The target is 30S ribosomal protein S6 from a Chloroflexota bacterium.

Target sequence: MAQKIYKLCLIRGYTEAYYQLTEAEKKQLWERVGSAIDKAGAKMATPYYNCRWSNDQYLIFFTMEYPNIEAAMIDTAGVEEAQLFRYLVTETILGVEAATMPA

Starting nanobody binder, numbered sequentially along the chain: QVQLVESGGGLVQAGGSLRLSCAASGFTSLILAVAWYRQAPGKEREWVAAIEVLSGDTRYADSVKGRFTISRDNAKNTVYLQMNSLKPEDTAVYYCNVETLGPNRRMDFYWGQGTQVTVSA

In silico complex, binder last:
């Protein structure tokens, strides 16, 4: 039942609002994001990949691994509470290992 | 060891130009952005300009648009701020800021020591 969840994260860049944050606000933002990662037990499943050279939208992509869907939801809830998506433009796709999919 | 070295500050008359440099070395994490900030006496540090390293996209505070240009020399790992049509209100200590993305989605911020820019009437 506890199936590992993988999140493909595609990063487009910072919003204009991000650059208007003070030094203290940026520090607080990223501390809260780090806390969400810790609470979820999330870890990187891949390095960061520079993909800017192959498209007009995304800078990097990488994959996060979660022990289960509840952990992925904990991470998402934590970064939403920190308001990360006001400051960073991202897109994500969740998946499971292909060999574990029902026929 | 991480080092950020700003240079190019000085005293200039209003209407003049200066070129600031920020040389980065010793970084092992992915650099996402380099920015210039400034701090005038009695004021909070304010953002001036930024470059997103991978895309080359640049952004400017309204107070400097059309007068300042941020650019990057990839070969030398150096970021520049060309400041034209300088005004007395541009007088400040200018700081280079580097933002890195480290392991497990951790962001780190690095600041230079600052370089003084003084614009006389």
């Amino acid at each position: 039942m506890a199936q590992k969840i993988y999140k493909l994260c595609l990063i487009r860049g910072y919003t204009e609002a991000y650059y208007q944050l003070t030094e203290a606000e940026k520090k607080q933002l990223w501390e809260r994001v780090g806390s969400a990662i810790d609470k979820a037990g999330a870890k990187m499943a891949t390095p960061y990949y520079n993909c800017r050279w192959s498209n007009d939208q995304y800078l990097i992509f990488f994959t996060m691994e979660y022990p289960n869907i509840e952990a992925a939801m904990i991470d998402t809830a934590g970064v939403e509470e920190a308001q990360l998506f006001r400051y960073l433009v991202t897109e994500t796709i969740l998946g499971v290992e292909a060999a574990t999919m029902p026929a | 060891q991480v080092q950020l070295v700003e240079s190019g500050g000085g005293l200039v008359q209003a209407g003049g130009s200066l070129r600031l440099s920020c040389a980065a070395s010793g970084f092992t994490s992915l650099i996402l952005a380099v920015a210039w900030y400034r701090q005038a006496p009695g004021k909070e540090r304010e953002w001036v300009a930024a470059i997103e390293v991978l895309s080359g996209d640049t952004r400017y505070a309204d107070s400097v648009k059309g007068r300042f240009t941020i650019s990057r020399d990839n070969a030398k790992n150096t970021v520049y701020l060309q400041m034209n049509s300088l005004k007395p209100e541009d007088t400040a200590v200018y700081y280079c800021n580097v933002e890195t993305l480290g392991p497990n989605r951790r962001m780190d911020f690095y600041w230079g020591q600052g370089t003084q820019v003084t614009v006389s009437a």

All structures and binding effects here are predicted by a model, and none is an experimental finding.

Q: Binder Glu99, in CDR3, hydrogen-bonds to target Tyr14 and Tyr18 and forms a salt bridge with Lys26. What does Glu99 to Leu do?

A: Predicted affinity decreases sharply, and the model cannot place the variant reliably. Leucine probably fails to satisfy these polar partners.

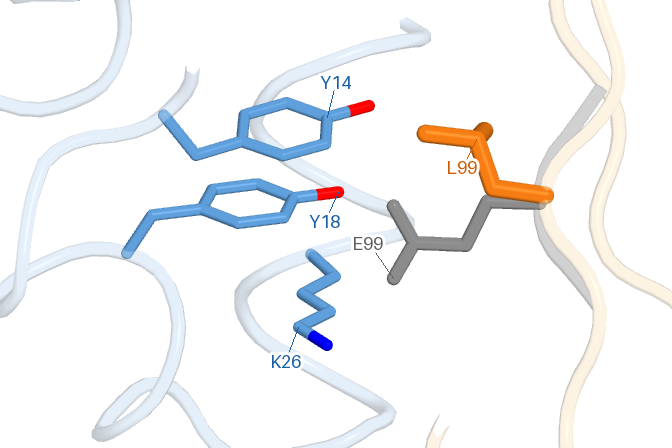
Glu99 (gray) to Leu (orange), overlaid on the earlier pose, with target Tyr14, Tyr18 and Lys26 (blue). Only one of the repeated predictions is pictured each time, with dashes for its possible hydrogen bonds; the text follows the consensus of the predictions, so the two can differ.

Q: The backbone of binder Gly102 hydrogen-bonds to target Tyr48. How does Gly102 to Gln fare?

A: Predicted binding is improved, making this the best design so far. The backbone bond persists and the side chain adds no contact, so the cause is unclear.

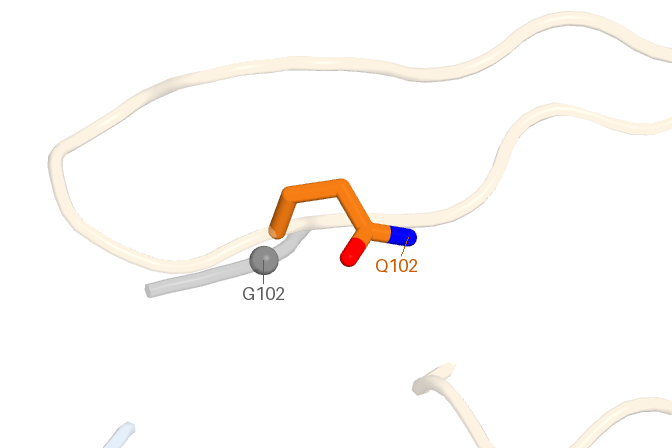
Gly102 to Gln, with no target residue near enough to show.

Q: Binder Glu52, in CDR2, hydrogen-bonds to the backbone of target Tyr14, while binder Asn97 grazes target Lys26. What follows from Glu52 to Lys with Asn97 to Tyr?

A: The modelled interaction gets much weaker. Tyr97 meets target Glu23, while Lys52 lies against target Tyr14 and Tyr19, without the hydrogen bond and close to Lys26. Repulsion between the lysines may contribute, though neither mutation is tested alone.

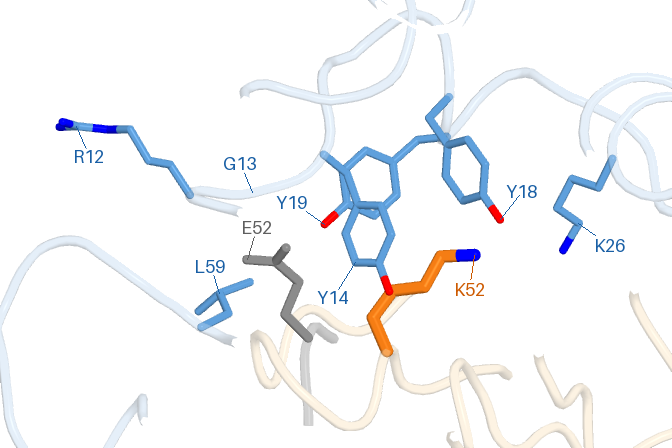
Glu52 to Lys among target Tyr14, Tyr19 and Lys26.

Q: Binder Leu32, in CDR1, brushes target Tyr14, and binder Phe109 rests on target Lys26, Lys27 and Trp30. What about Leu32 to Phe with Phe109 to Leu?

A: Predicted binding is about unchanged, and neither is kept. Phe32 packs against target Tyr14 and Leu59, while Leu109 retains only Lys26. A gain and a loss may cancel.

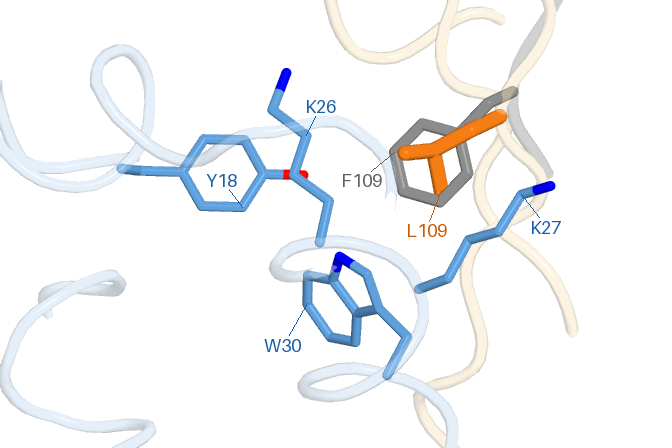
Phe109 to Leu beside target Lys26, Lys27 and Trp30.

Q: Binder Ser55 touches target Arg52, and binder Arg106 bonds to the target's Gly34 backbone and pairs with Asp38. What comes of Ser55 to Trp with Arg106 to His?

A: By the model, this variant is far less likely to bind, and its placement is uncertain. Tryptophan's bulk or removal of the salt-bridging arginine could be responsible.

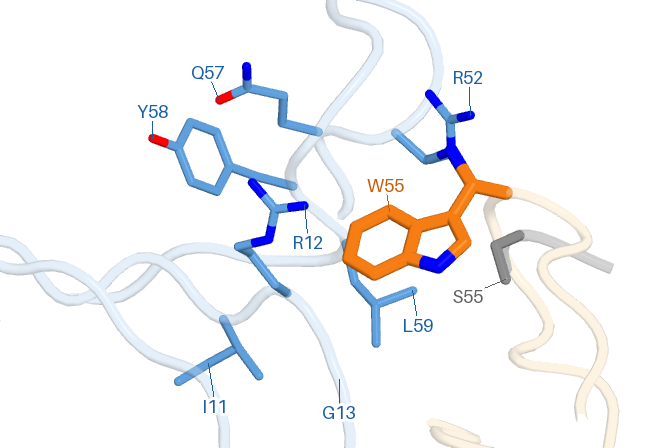
Ser55 to Trp near target Arg52 and Leu59.

Q: Binder Asn104 hydrogen-bonds to the backbone of target Met44. Its neighbour Arg105 lies against target Val33, Ile37 and Phe62 and pairs with Asp75. How do Asn104 to Leu and Arg105 to Leu fare together?

A: Predicted affinity increases, and both are carried forward. Leu104 contacts target Ile37, Ala42, Lys43, Met44 and Met64, and Leu105 contacts target Val33, Ile37, Phe62 and Met64. Both backbones bond to target Tyr48. Covering this largely hydrophobic patch seems to outweigh the lost polar contacts.

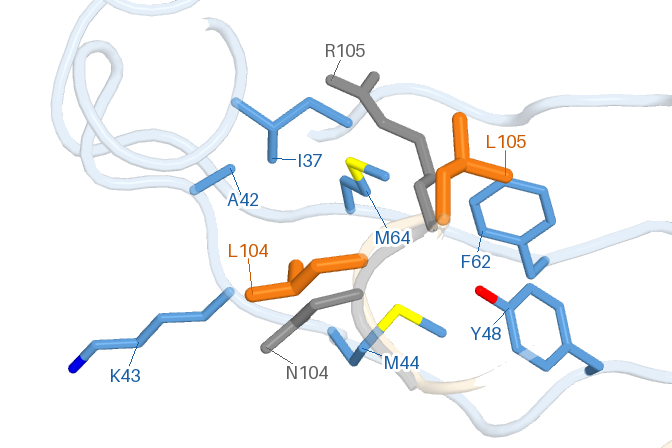
Asn104 to Leu and Arg105 to Leu with target Ile37, Met44, Phe62 and Met64.

Q: Binder Leu101 leans on target Tyr48. What is the effect of Leu101 to Thr?

A: The modelled interaction stays much the same, so leucine remains. Threonine still touches Tyr48 and adds a hydrogen bond to it, perhaps offset by the loss of binder Leu104's backbone bond to that tyrosine.

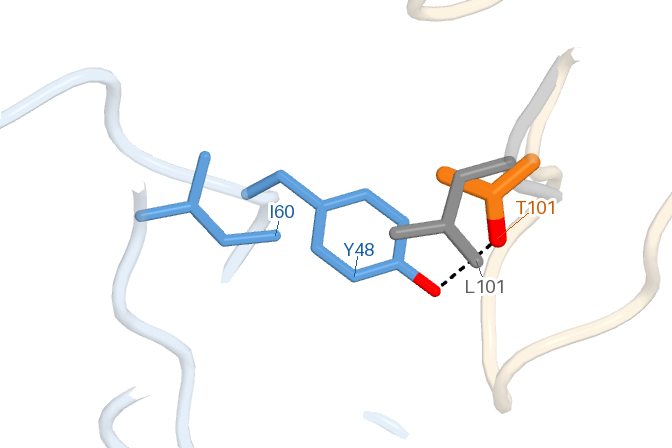
Leu101 to Thr beside target Tyr48 and Ile60.

Q: Binder Leu104 sits among target Ile37, Met44 and Met64. What happens with Leu104 to Gly?

A: Predicted binding is reduced. Glycine hardly reaches the patch, and binder Pro103 loses contact with target Met44, suggesting that leucine's packing helps anchor the loop.

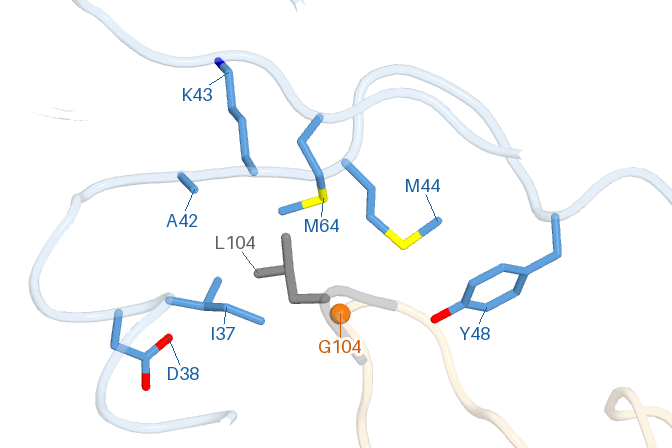
Leu104 to Gly with target Ile37, Met44 and Met64.

Q: Binder Leu105 contacts target Val33, Ile37, Phe62 and Met64. How does Leu105 to Tyr compare?

A: Predicted affinity holds roughly level, and the mutation is not adopted. The ring gives up target Met64 but reaches Ile11, Trp30 and Leu88. The site apparently has room for an aromatic group without rewarding it.

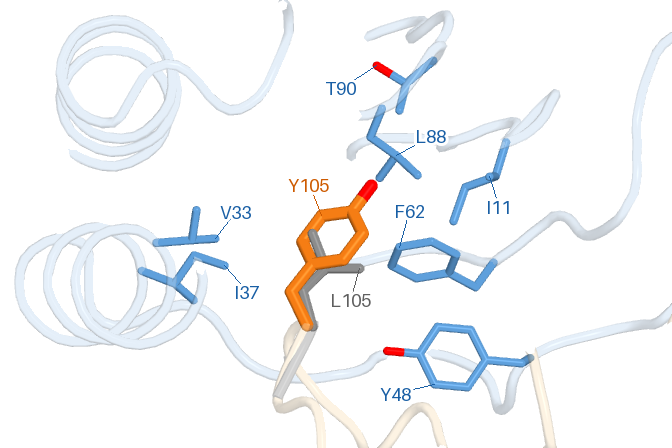
Leu105 to Tyr among target Ile11, Val33, Phe62 and Leu88.

Q: Binder Glu99 bonds to target Tyr14, Tyr18 and Lys26, while binder Leu105 occupies the hydrophobic patch. What do Glu99 to Tyr and Leu105 to Phe do?

A: The modelled interaction gets far weaker, with no dependable structure. Losing glutamate is the likelier cause, since position 105 tolerates a similar ring and replacing Glu99 alone is costly.

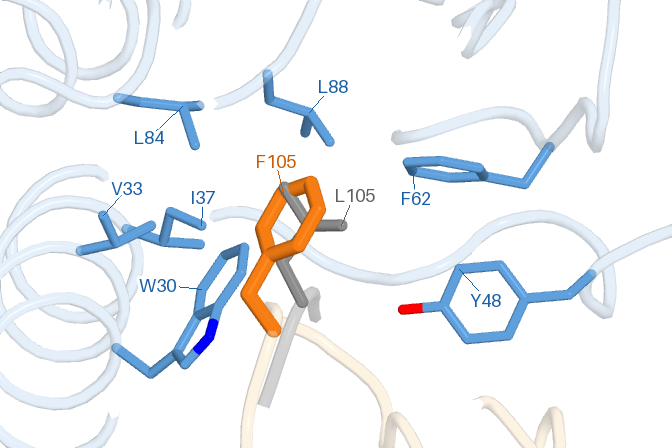
Leu105 to Phe near target Trp30, Ile37 and Phe62.

Q: Binder Arg59 pairs with target Glu16 and touches Tyr19, and binder Phe109 lies on target Lys26 and Trp30. What about Arg59 to Tyr with Phe109 to Glu?

A: There is little change in predicted binding, and the pair is set aside. Tyr59 packs against target Glu16 and Tyr19, while Glu109 leaves Trp30 and forms a salt bridge with target Lys26. One charge pair may compensate for another.

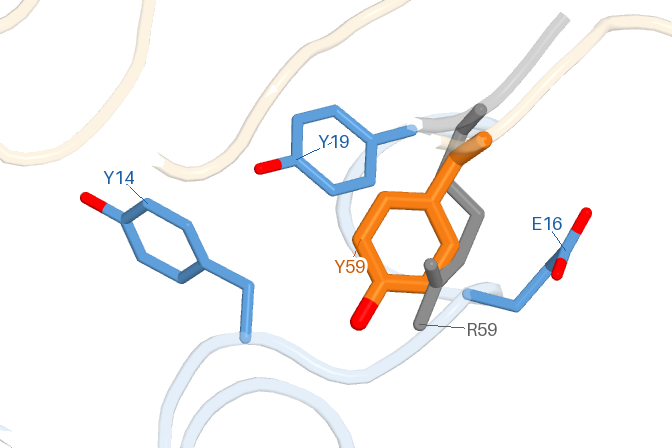
Arg59 to Tyr beside target Glu16 and Tyr19.

Q: Binder Pro103 touches target Met44, and binder Leu104 spans target Ile37, Met44 and Met64. How do Pro103 to Ser and Leu104 to Phe fare?

A: Predicted affinity decreases greatly. Ser103 only skims target Tyr48, Phe104 keeps just target Lys43 and Met44, and binder Arg106 loses its salt bridge. The ring may fit poorly, or serine may loosen the loop.

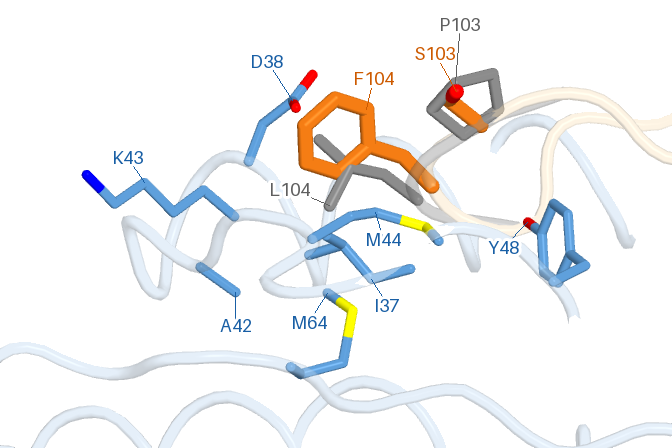
Pro103 to Ser and Leu104 to Phe with target Ile37, Lys43, Met44 and Tyr48.

Q: Besides covering that patch, binder Leu104 touches target Ala42 and bonds through its backbone to target Tyr48. What does Leu104 to Ile do?

A: The variant is less likely to bind, by the model. Isoleucine keeps most of the packing but loses those two contacts. Branching nearer the backbone may suit this site less well.

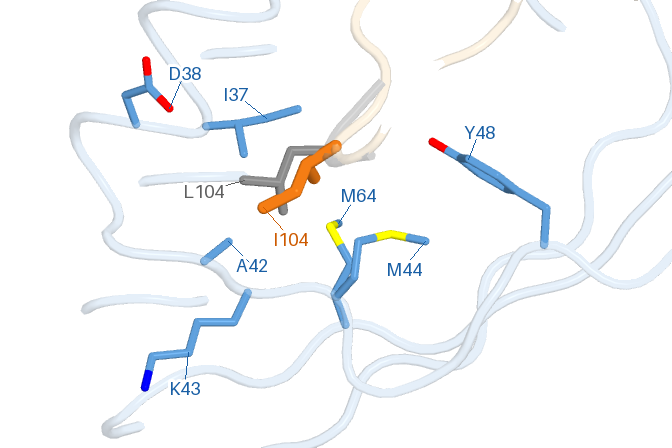
Leu104 to Ile near target Ile37, Ala42, Met44 and Tyr48.

Q: Binder Pro103 rests against target Met44. What follows from Pro103 to Gly?

A: The modelled interaction gets weaker. Glycine loses Met44 and makes a backbone bond to target Tyr48, while binder Gln102 and Leu104 lose theirs. Added flexibility probably lets the loop rearrange.

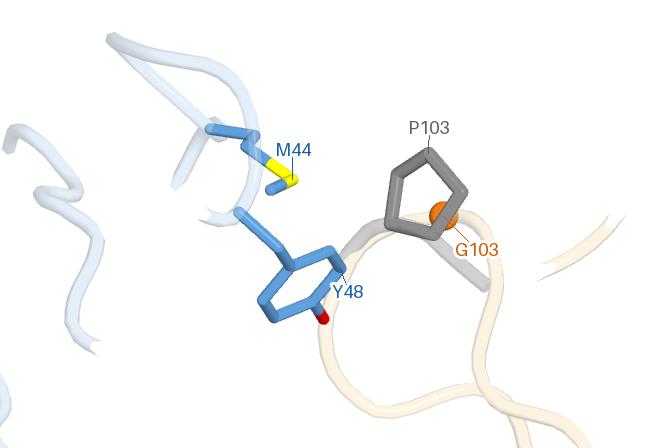
Pro103 to Gly beside target Met44 and Tyr48.

Q: Starting from the same contact with target Met44, how does binder Pro103 to Ala fare?

A: Predicted binding is essentially unchanged, and proline stays. Alanine preserves the Met44 contact, so a small nonpolar side chain appears sufficient.

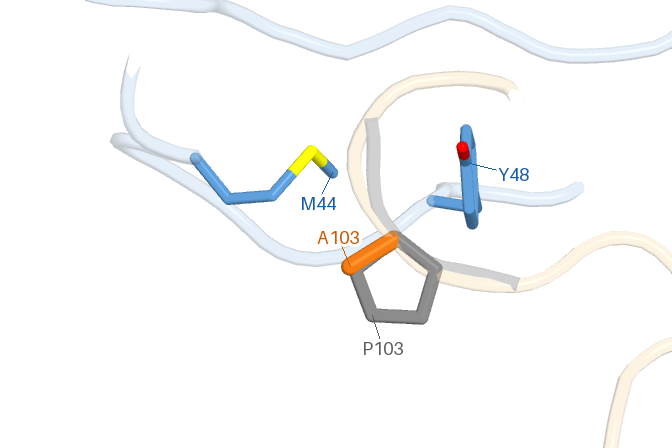
Pro103 to Ala beside target Met44 and Tyr48.

Q: Binder Leu101 packs against target Tyr48. What happens with Leu101 to Met?

A: The modelled interaction gets stronger, and this becomes the best design so far. Methionine keeps Tyr48 and reaches target Ile11, plausibly through its longer, flexible chain. The binder's CDR1 also gains packing, although Arg59 loses its salt bridge and Glu99 its bond to target Tyr14.

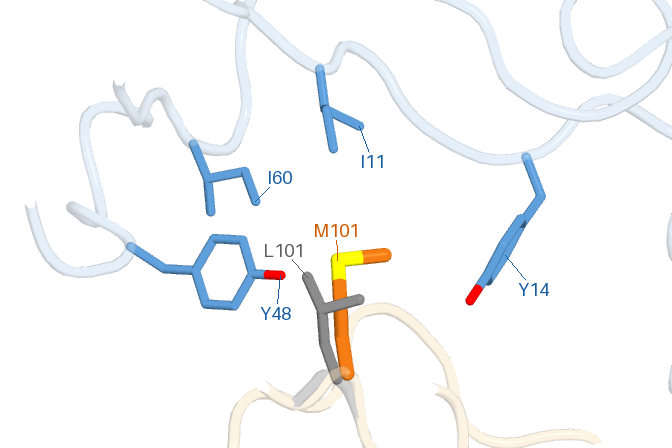
Leu101 to Met with target Ile11 and Tyr48.

Q: Binder Leu32 now lies against target Tyr14 and Ile60. What is the effect of Leu32 to Asn?

A: Predicted affinity decreases. Asparagine hydrogen-bonds to Tyr14 but leaves Ile60, and the new bond probably does not repay the lost nonpolar packing.

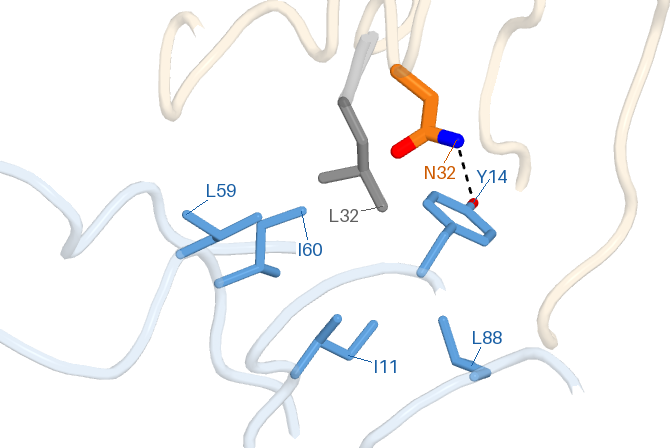
Leu32 to Asn near target Tyr14 and Ile60.

Q: Binder Glu99 holds target Tyr18 and Lys26, and binder Pro103 touches target Met44. What comes of Glu99 to Phe with Pro103 to Arg?

A: Predicted binding is severely reduced, and the model finds no convincing arrangement. This fits a need for glutamate's polar bonds, though arginine may also contribute.

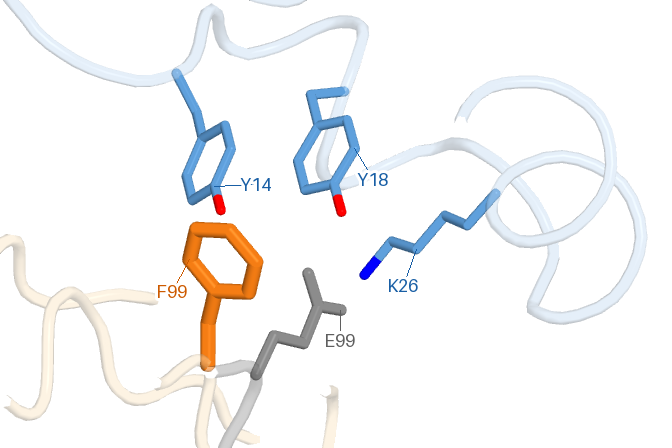
Glu99 to Phe, overlaid on the earlier pose, with target Tyr14, Tyr18 and Lys26.

Q: Binder Asn97 makes only glancing contact with target Lys26. How does Asn97 to Lys fare?

A: The model makes this variant less likely to bind. Lys97 forms a salt bridge with target Glu23 but sits near Lys26, and some CDR1 packing disappears. Repulsion and lost packing may outweigh the new pairing.

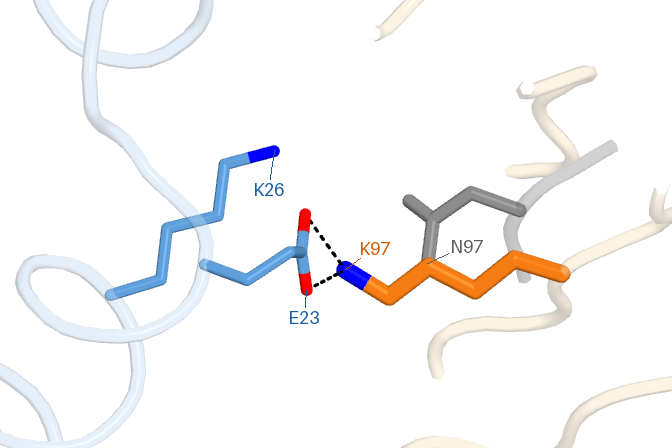
Asn97 to Lys with target Glu23 and Lys26.

The best design overall carries Leu101 to Met, Gly102 to Gln, Asn104 to Leu and Arg105 to Leu. Its predicted binding is greatly improved over the start, and its interface is modelled with confidence.

Final sequence: QVQLVESGGGLVQAGGSLRLSCAASGFTSLILAVAWYRQAPGKEREWVAAIEVLSGDTRYADSVKGRFTISRDNAKNTVYLQMNSLKPEDTAVYYCNVETMQPLLRMDFYWGQGTQVTVSA

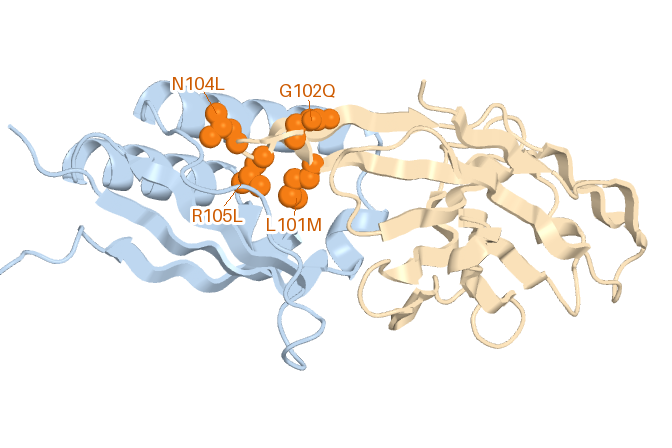
The final complex, with the target pale blue, the binder pale orange and the mutated side chains as orange spheres.

The predictions favor a CDR3 that combines a polar anchor with hydrophobic packing. The anchor is Glu99, facing target Tyr18 and Lys26. For packing, they favor methionine at binder position 101, proline or alanine at 103, leucine at 104 and leucine or tyrosine at 105, together covering target Ile11, Ile37, Met44, Phe62 and Met64. Glutamine is preferred to glycine at 102, and binder Leu32 adds nonpolar support against target Tyr14 and Ile60.

In the binder, the predictions argue against replacing Glu99, putting glycine at 103 or 104, changing the shape of Leu104, using asparagine at 32, or bringing lysine close to target Lys26.